Mutating a minibinder against an IrrE N-terminal-like domain protein

Our target is an IrrE N-terminal-like domain-containing protein from Bacillaceae, or possibly one domain of it: MICFCEELDREKYGITDKIVILEGKETILNVYGLKSGHYLELAGIDTRLLTMFYKSLIPGVDWFIVVYDYKQFCSDAEMKEAIIWHELGHIEHPVEKNQHNVESEIRCDELAIKRGYKEGIKKVLDLTHSMARTLNNQLLADMTTQRLMRMSG

We start from this minibinder of 81 residues: EKLDRFIIQLYAADLDARGKGLNIAEFRDYETDKHYAVEEDGNNYALYELPSEGSDEFTLLATFNGVTKEEAYKKIYDFLQ

Here is the predicted structure of the unmutated complex.
Amino acid sequence: MICFCEELDREKYGITDKIVILEGKETILNVYGLKSGHYLELAGIDTRLLTMFYKSLIPGVDWFIVVYDYKQFCSDAEMKEAIIWHELGHIEHPVEKNQHNVESEIRCDELAIKRGYKEGIKKVLDLTHSMARTLNNQLLADMTTQRLMRMSG
Amino acid sequence: EKLDRFIIQLYAADLDARGKGLNIAEFRDYETDKHYAVEEDGNNYALYELPSEGSDEFTLLATFNGVTKEEAYKKIYDFLQ
């Protein structure tokens, strides 16, 4: 089920592209190969970490940000802005299929930091590292550690 | 504008449904929290209301026959006002 939640203010973000935030629980579950959100709840996974960014095929929209739970996504304004700025970084630093692209992620983190959301990015990365440990995902844990280390330099 | 947001939402829901091989697109109105579905059969469209996400209890609200997808979405917008 899809819900239109918000259009990004182009002046605020310094963009010419039209970018909208959609809530799409089933879309996100399908991408992660999950049958239901019940497993996310049981694992204590913060759904803000499941935010996705896509180029639109729909006339009149250039990009979608897809969130699992828009109310939760908005619950911490610092994190919300950090995530949005990070995702905007992917316009210039796209993630290529089947690549471990930690450098692209670091460049997107740097954009959010430059815009004043270092604390928000740190919150996201701390939660992401915790999630990686819960899921026993060593690749994600290693990539997240690299992103955290680069913030210190 | 509200119409543009509504049209974007329906196209996004349609793309999501098509990715699953379905001819019925489900969407939620953010402000009212009402759940809807749009069924496409050629040039014929049916609008339903649902009690919740994932429900199979569809209540028919309206039909729009002999129209393009864009025309149907505009008519659905007008109907829901």

Let's begin at the site. The binder's first helix lies across a hydrophobic patch formed by target I2, F4, I58 and V61. Its first strand makes backbone hydrogen bonds with target I2, and the following loop reaches target C3 and Y70. Charged target residues, including E23 and E26, sit nearby. Every structure and every change in binding I describe is a computed prediction, with no measurement to confirm it. Each candidate is compared with the best design so far, which I call the parent sequence.

We begin with D4E, in the first helix. By the model's reckoning, this variant is a stronger binder than the parent sequence. The aspartate has no lasting contact with the target, whereas the glutamate forms a salt bridge with target K18. The charge is the same, so the extra methylene probably supplies the reach. We keep E4.

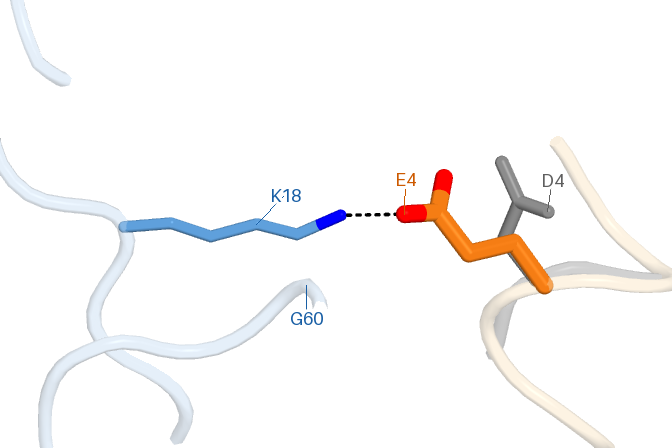
D4E is shown with target K18 and G60, the old side chain in gray, the new one in orange and target residues in blue. In every panel, a dashed line is a polar contact in that particular model; only those that persist from model to model count as bonds in the text.

Next is Y36F, in the second strand. Given this mutation, the binder is expected to bind about as well as before. Neither ring makes steady contact with the target, so removing the hydroxyl seems to matter little to the interface. Y36 stays.

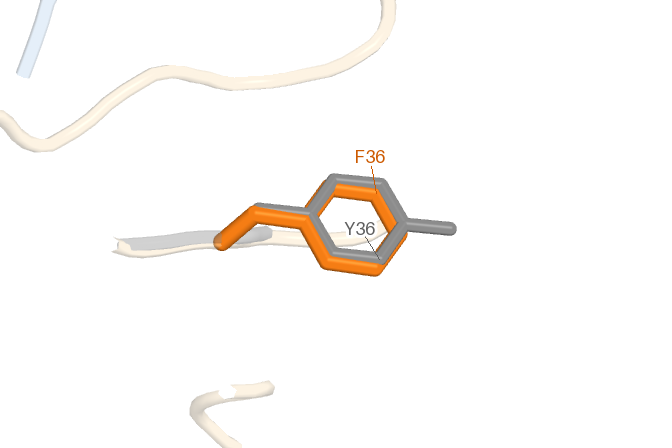
Y36F is shown with no target residue near enough to draw.

The E53R variant, altered in a loop, is predicted to lose affinity. The glutamate rests on target M1, near the like charge of target E26. Arginine keeps the M1 contact and forms salt bridges with target E23 and E26, which sounds attractive. But it also approaches the positive target K25, while binder K20 loses its bridge to target E26 and binder Y30 loses contact with target C5. Those costs may outweigh the new pairings, and we keep E53.

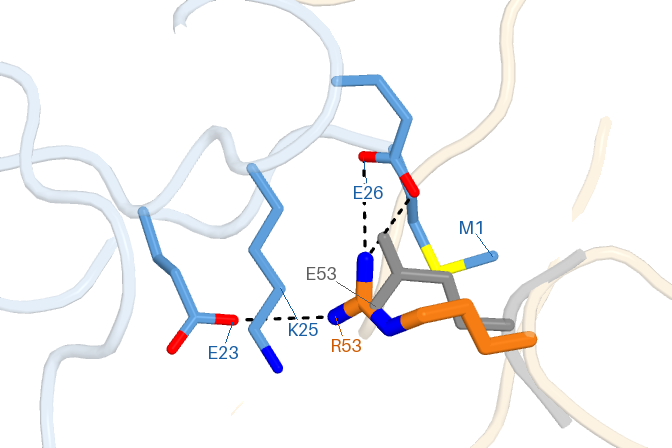
E53R is shown with target M1, E23, K25 and E26.

When Y30P is introduced into the loop after the first strand, predicted binding is weakened. In the parent sequence, the tyrosine lies against target C3, C5 and Y70. Proline reaches only C3, so lost packing is a likely cause, though its rigid backbone may also matter. We set it aside.

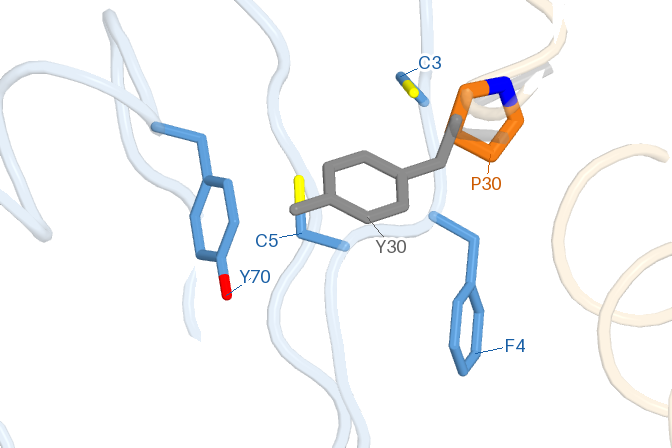
Y30P is shown with target C3, F4, C5 and Y70.

Now take E26K, at the binder's own position 26 in the first strand. The model makes this candidate a stronger binder than the parent sequence. Both residues touch target M1 and make a backbone hydrogen bond with target I2, so the contacts don't explain the gain. A longer-range effect of the reversed charge is possible. We carry K26 forward.

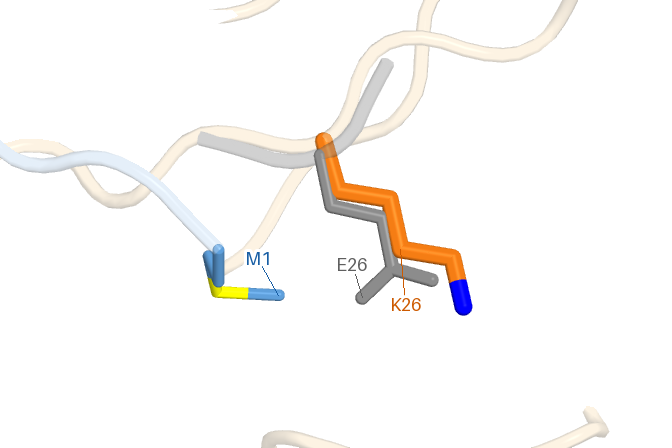
Binder mutation E26K is shown with target M1.

If the binder is given R5L+E53R, it is predicted to bind far worse. In the parent sequence, R5 in the first helix lies on target F4 and pairs with target E7, while E53 touches target M1. The variant cannot be placed reliably on the target, so I have no new contacts to describe. Leucine could not keep that salt bridge, but we cannot divide the blame between the mutations. Neither is kept.

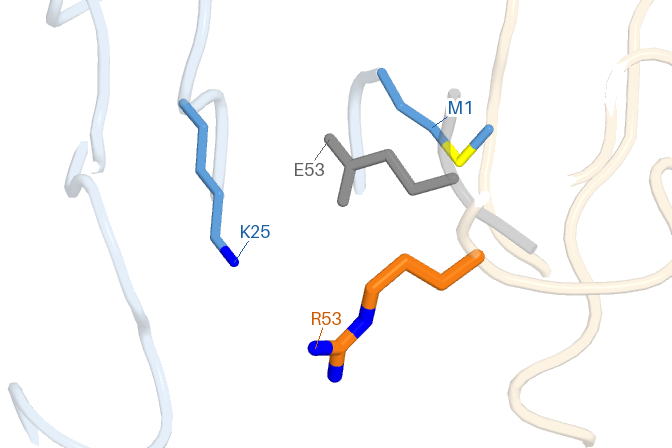
E53R is shown with target M1 and K25, with the variant laid onto the earlier design's pose.

Back in the loop after the first strand, the Y30L variant gains predicted affinity. Leucine touches target C3, C5 and Y70, just as tyrosine does. Evidently this spot does not require an aromatic ring. A branched hydrophobic side chain may fit more comfortably while still spanning the surface that proline only partly covers. L30 joins the parent sequence.

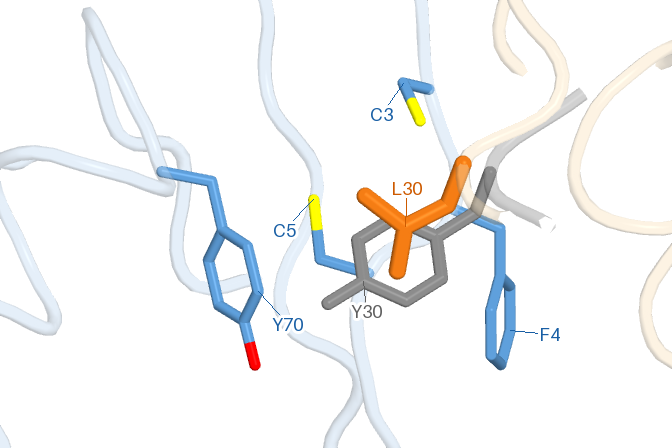
Y30L is shown with target C3, F4, C5 and Y70.

When R5H goes into the first helix, computed binding improves. In this parent sequence, the arginine lies on target F4 without a steady bridge to target E7. Histidine keeps the F4 contact and hydrogen bonds to E7, which may explain the gain, even though binder I8 loses contact with target F4 and F64. We keep H5.

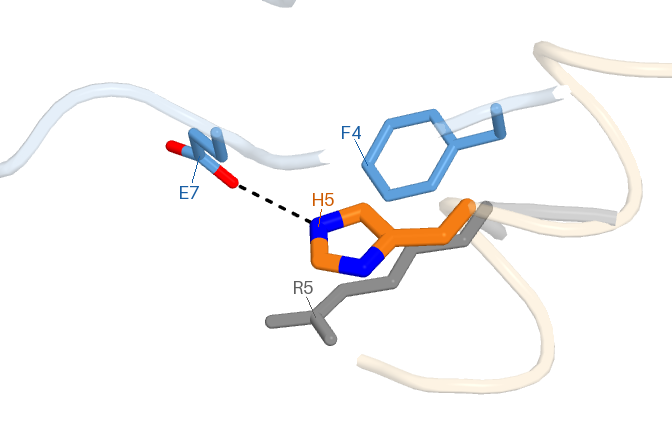
R5H is shown with target F4 and E7.

The next candidate puts E53R alone into this updated sequence. It is modelled as a weaker binder. The glutamate touches target M1, but this time the arginine finds no steady partner at all. So with or without new salt bridges, the predictions prefer glutamate here, and E53 stays.

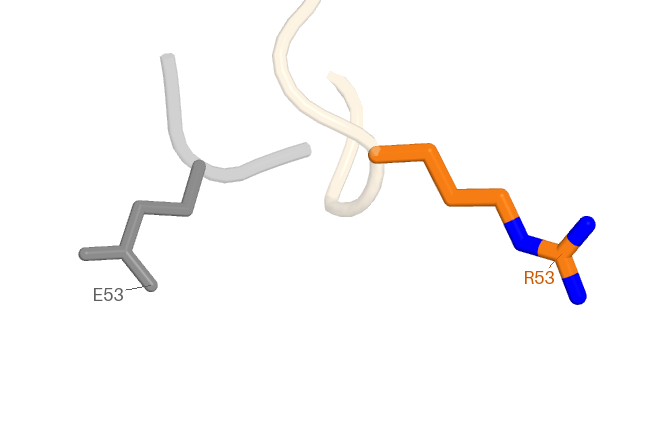
E53R is shown with the old binder laid onto the new pose and no target residue near enough to draw.

With D16T+F27M, in the first helix and first strand, the binder is predicted to bind worse. Binder D16 lies against target I2 and hydrogen bonds to target T27, despite the nearby negative charge of target E26. Threonine only grazes I2 and T27. Binder position 27 hardly meets target M1 and I2 with either side chain, and binder Q9 gains contact with target I2 and C3. The loss of packing at position 16 is a plausible cause, but the mutations are not tested separately. We drop both.

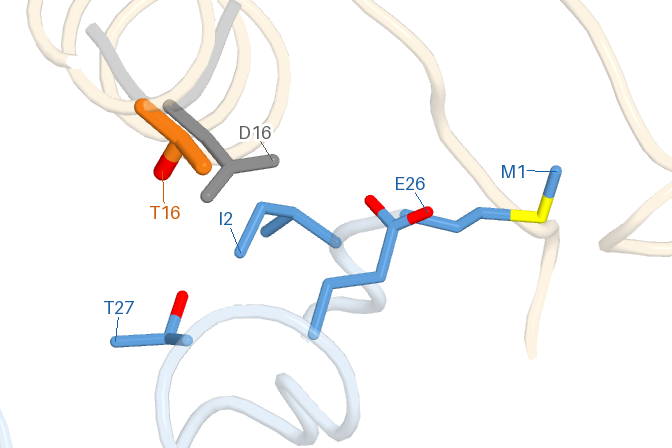
D16T is shown with target M1, I2, E26 and T27.

The I8S variant, in the first helix, is predicted to lose a great deal of affinity. Isoleucine sits against target V61, while the small, polar serine only brushes target F4, I58 and V61. This probably leaves the hydrophobic patch poorly covered, and a new contact between binder Q9 and target C3 does not make up for it. I8 stays.

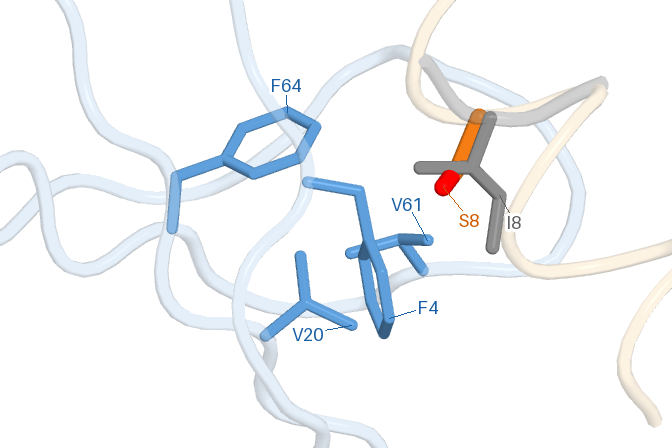
I8S is shown with target F4, V20, V61 and F64.

When L30D is introduced, predicted binding is greatly weakened. Leucine spans target C3, C5 and Y70 from its loop, and aspartate retains only C3. That is the same loss we saw with proline, now with the likely added cost of placing a charge against a largely nonpolar surface. We keep L30.

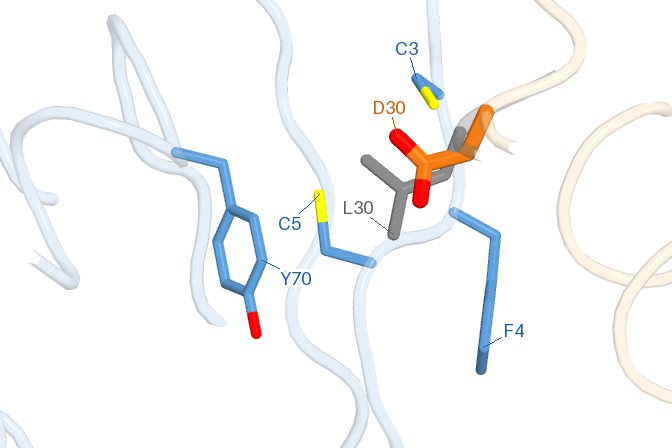
L30D is shown with target C3, F4, C5 and Y70.

Now consider Q9M+D16V, both in the first helix. By the model's reckoning, this candidate binds more strongly than the parent sequence. Binder Q9 touches target F4 and hydrogen bonds to its backbone, whereas methionine lies across target I2, C3 and F4. Valine keeps the contact with target I2, giving up the hydrogen bond to target T27 but removing a negative charge near target E26. Binder I8 also regains target F64. Better packing and less repulsion may outweigh the lost hydrogen bonds, though neither mutation can take the credit alone. Both go forward.

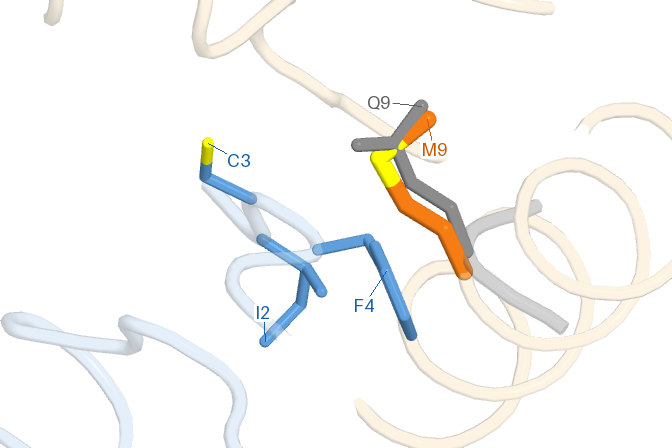
Q9M is shown with target I2, C3 and F4.

Give the binder R28Q, in the first strand, and it is expected to bind far worse. Glutamine preserves the packing against target M1 and C3 and the backbone hydrogen bond with target I2. What disappears is the salt bridge to target E23, which suggests that this charge pair matters a great deal. R28 stays.

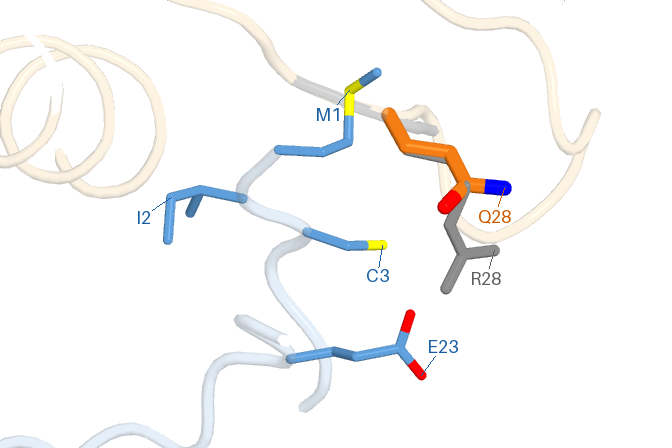
R28Q is shown with target M1, I2, C3 and E23.

The K26E variant, which restores the strand's original residue, roughly keeps its predicted affinity. The contacts with target M1 and I2 persist, and binder K20 gains packing against target E26. Lysine's earlier advantage therefore seems to depend on the surrounding sequence, which has since changed. The parent sequence retains K26.

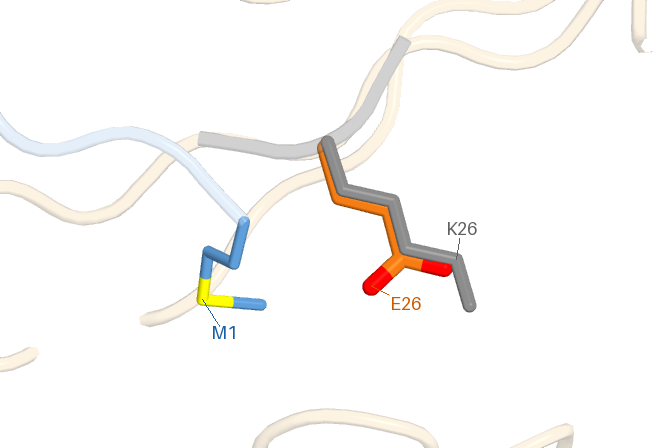
Binder mutation K26E is shown with target M1.

When H35F is introduced into the second strand, computed binding is essentially unchanged. Either ring rests against target M1, and the more hydrophobic one brings no apparent benefit. We keep H35.

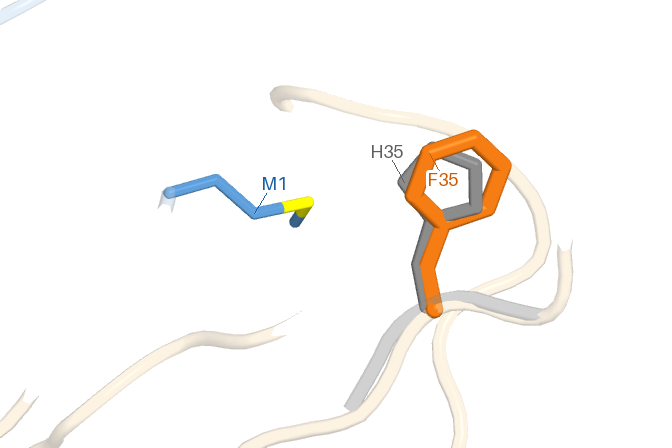
H35F is shown with target M1.

That leaves D4E+R5H+Q9M+D16V+E26K+Y30L as the best design overall. It is predicted to bind far better than the starting design, and its interface is modelled with confidence. Here is its sequence: EKLEHFIIMLYAADLVARGKGLNIAKFRDLETDKHYAVEEDGNNYALYELPSEGSDEFTLLATFNGVTKEEAYKKIYDFLQ

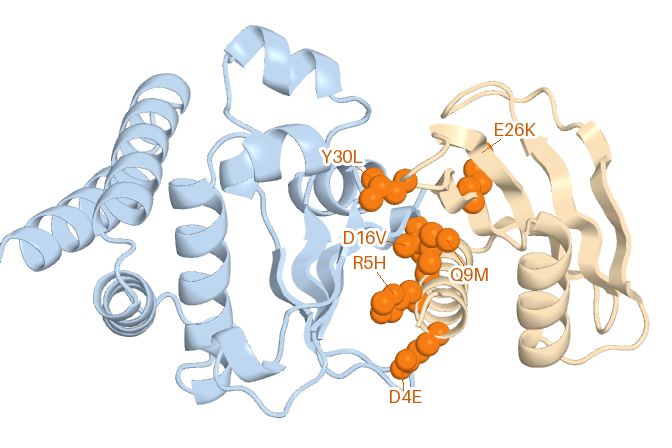
The final complex is shown with the target in pale blue, the binder in pale orange and the side chains that differ from the start as orange spheres.

So what does this target want from a binder? The predictions favor a hydrophobic face on the first helix, with I8 against target V61 and F64, Y11 and L15 against target I58, and M9 and V16, taken together, covering target I2 through F4. Beside it, the first strand pairs with the backbone of target I2. At binder position 30, they favor a hydrophobic side chain that spans target C3, C5 and Y70, with leucine the best of those tried.

Around that core, they favor polar side chains that reach a partner: glutamate at position 4 for target K18, histidine at 5 for target E7, and especially arginine at 28 for target E23. Binder positions 35 and 36 tolerate phenylalanine, and position 26 accepts either charge in the final sequence.

The changes to avoid, on these predictions, are a small polar residue at position 8, proline or aspartate at 30, loss of the positive charge at 28, and arginine at 53, even when it appears to offer new salt bridges.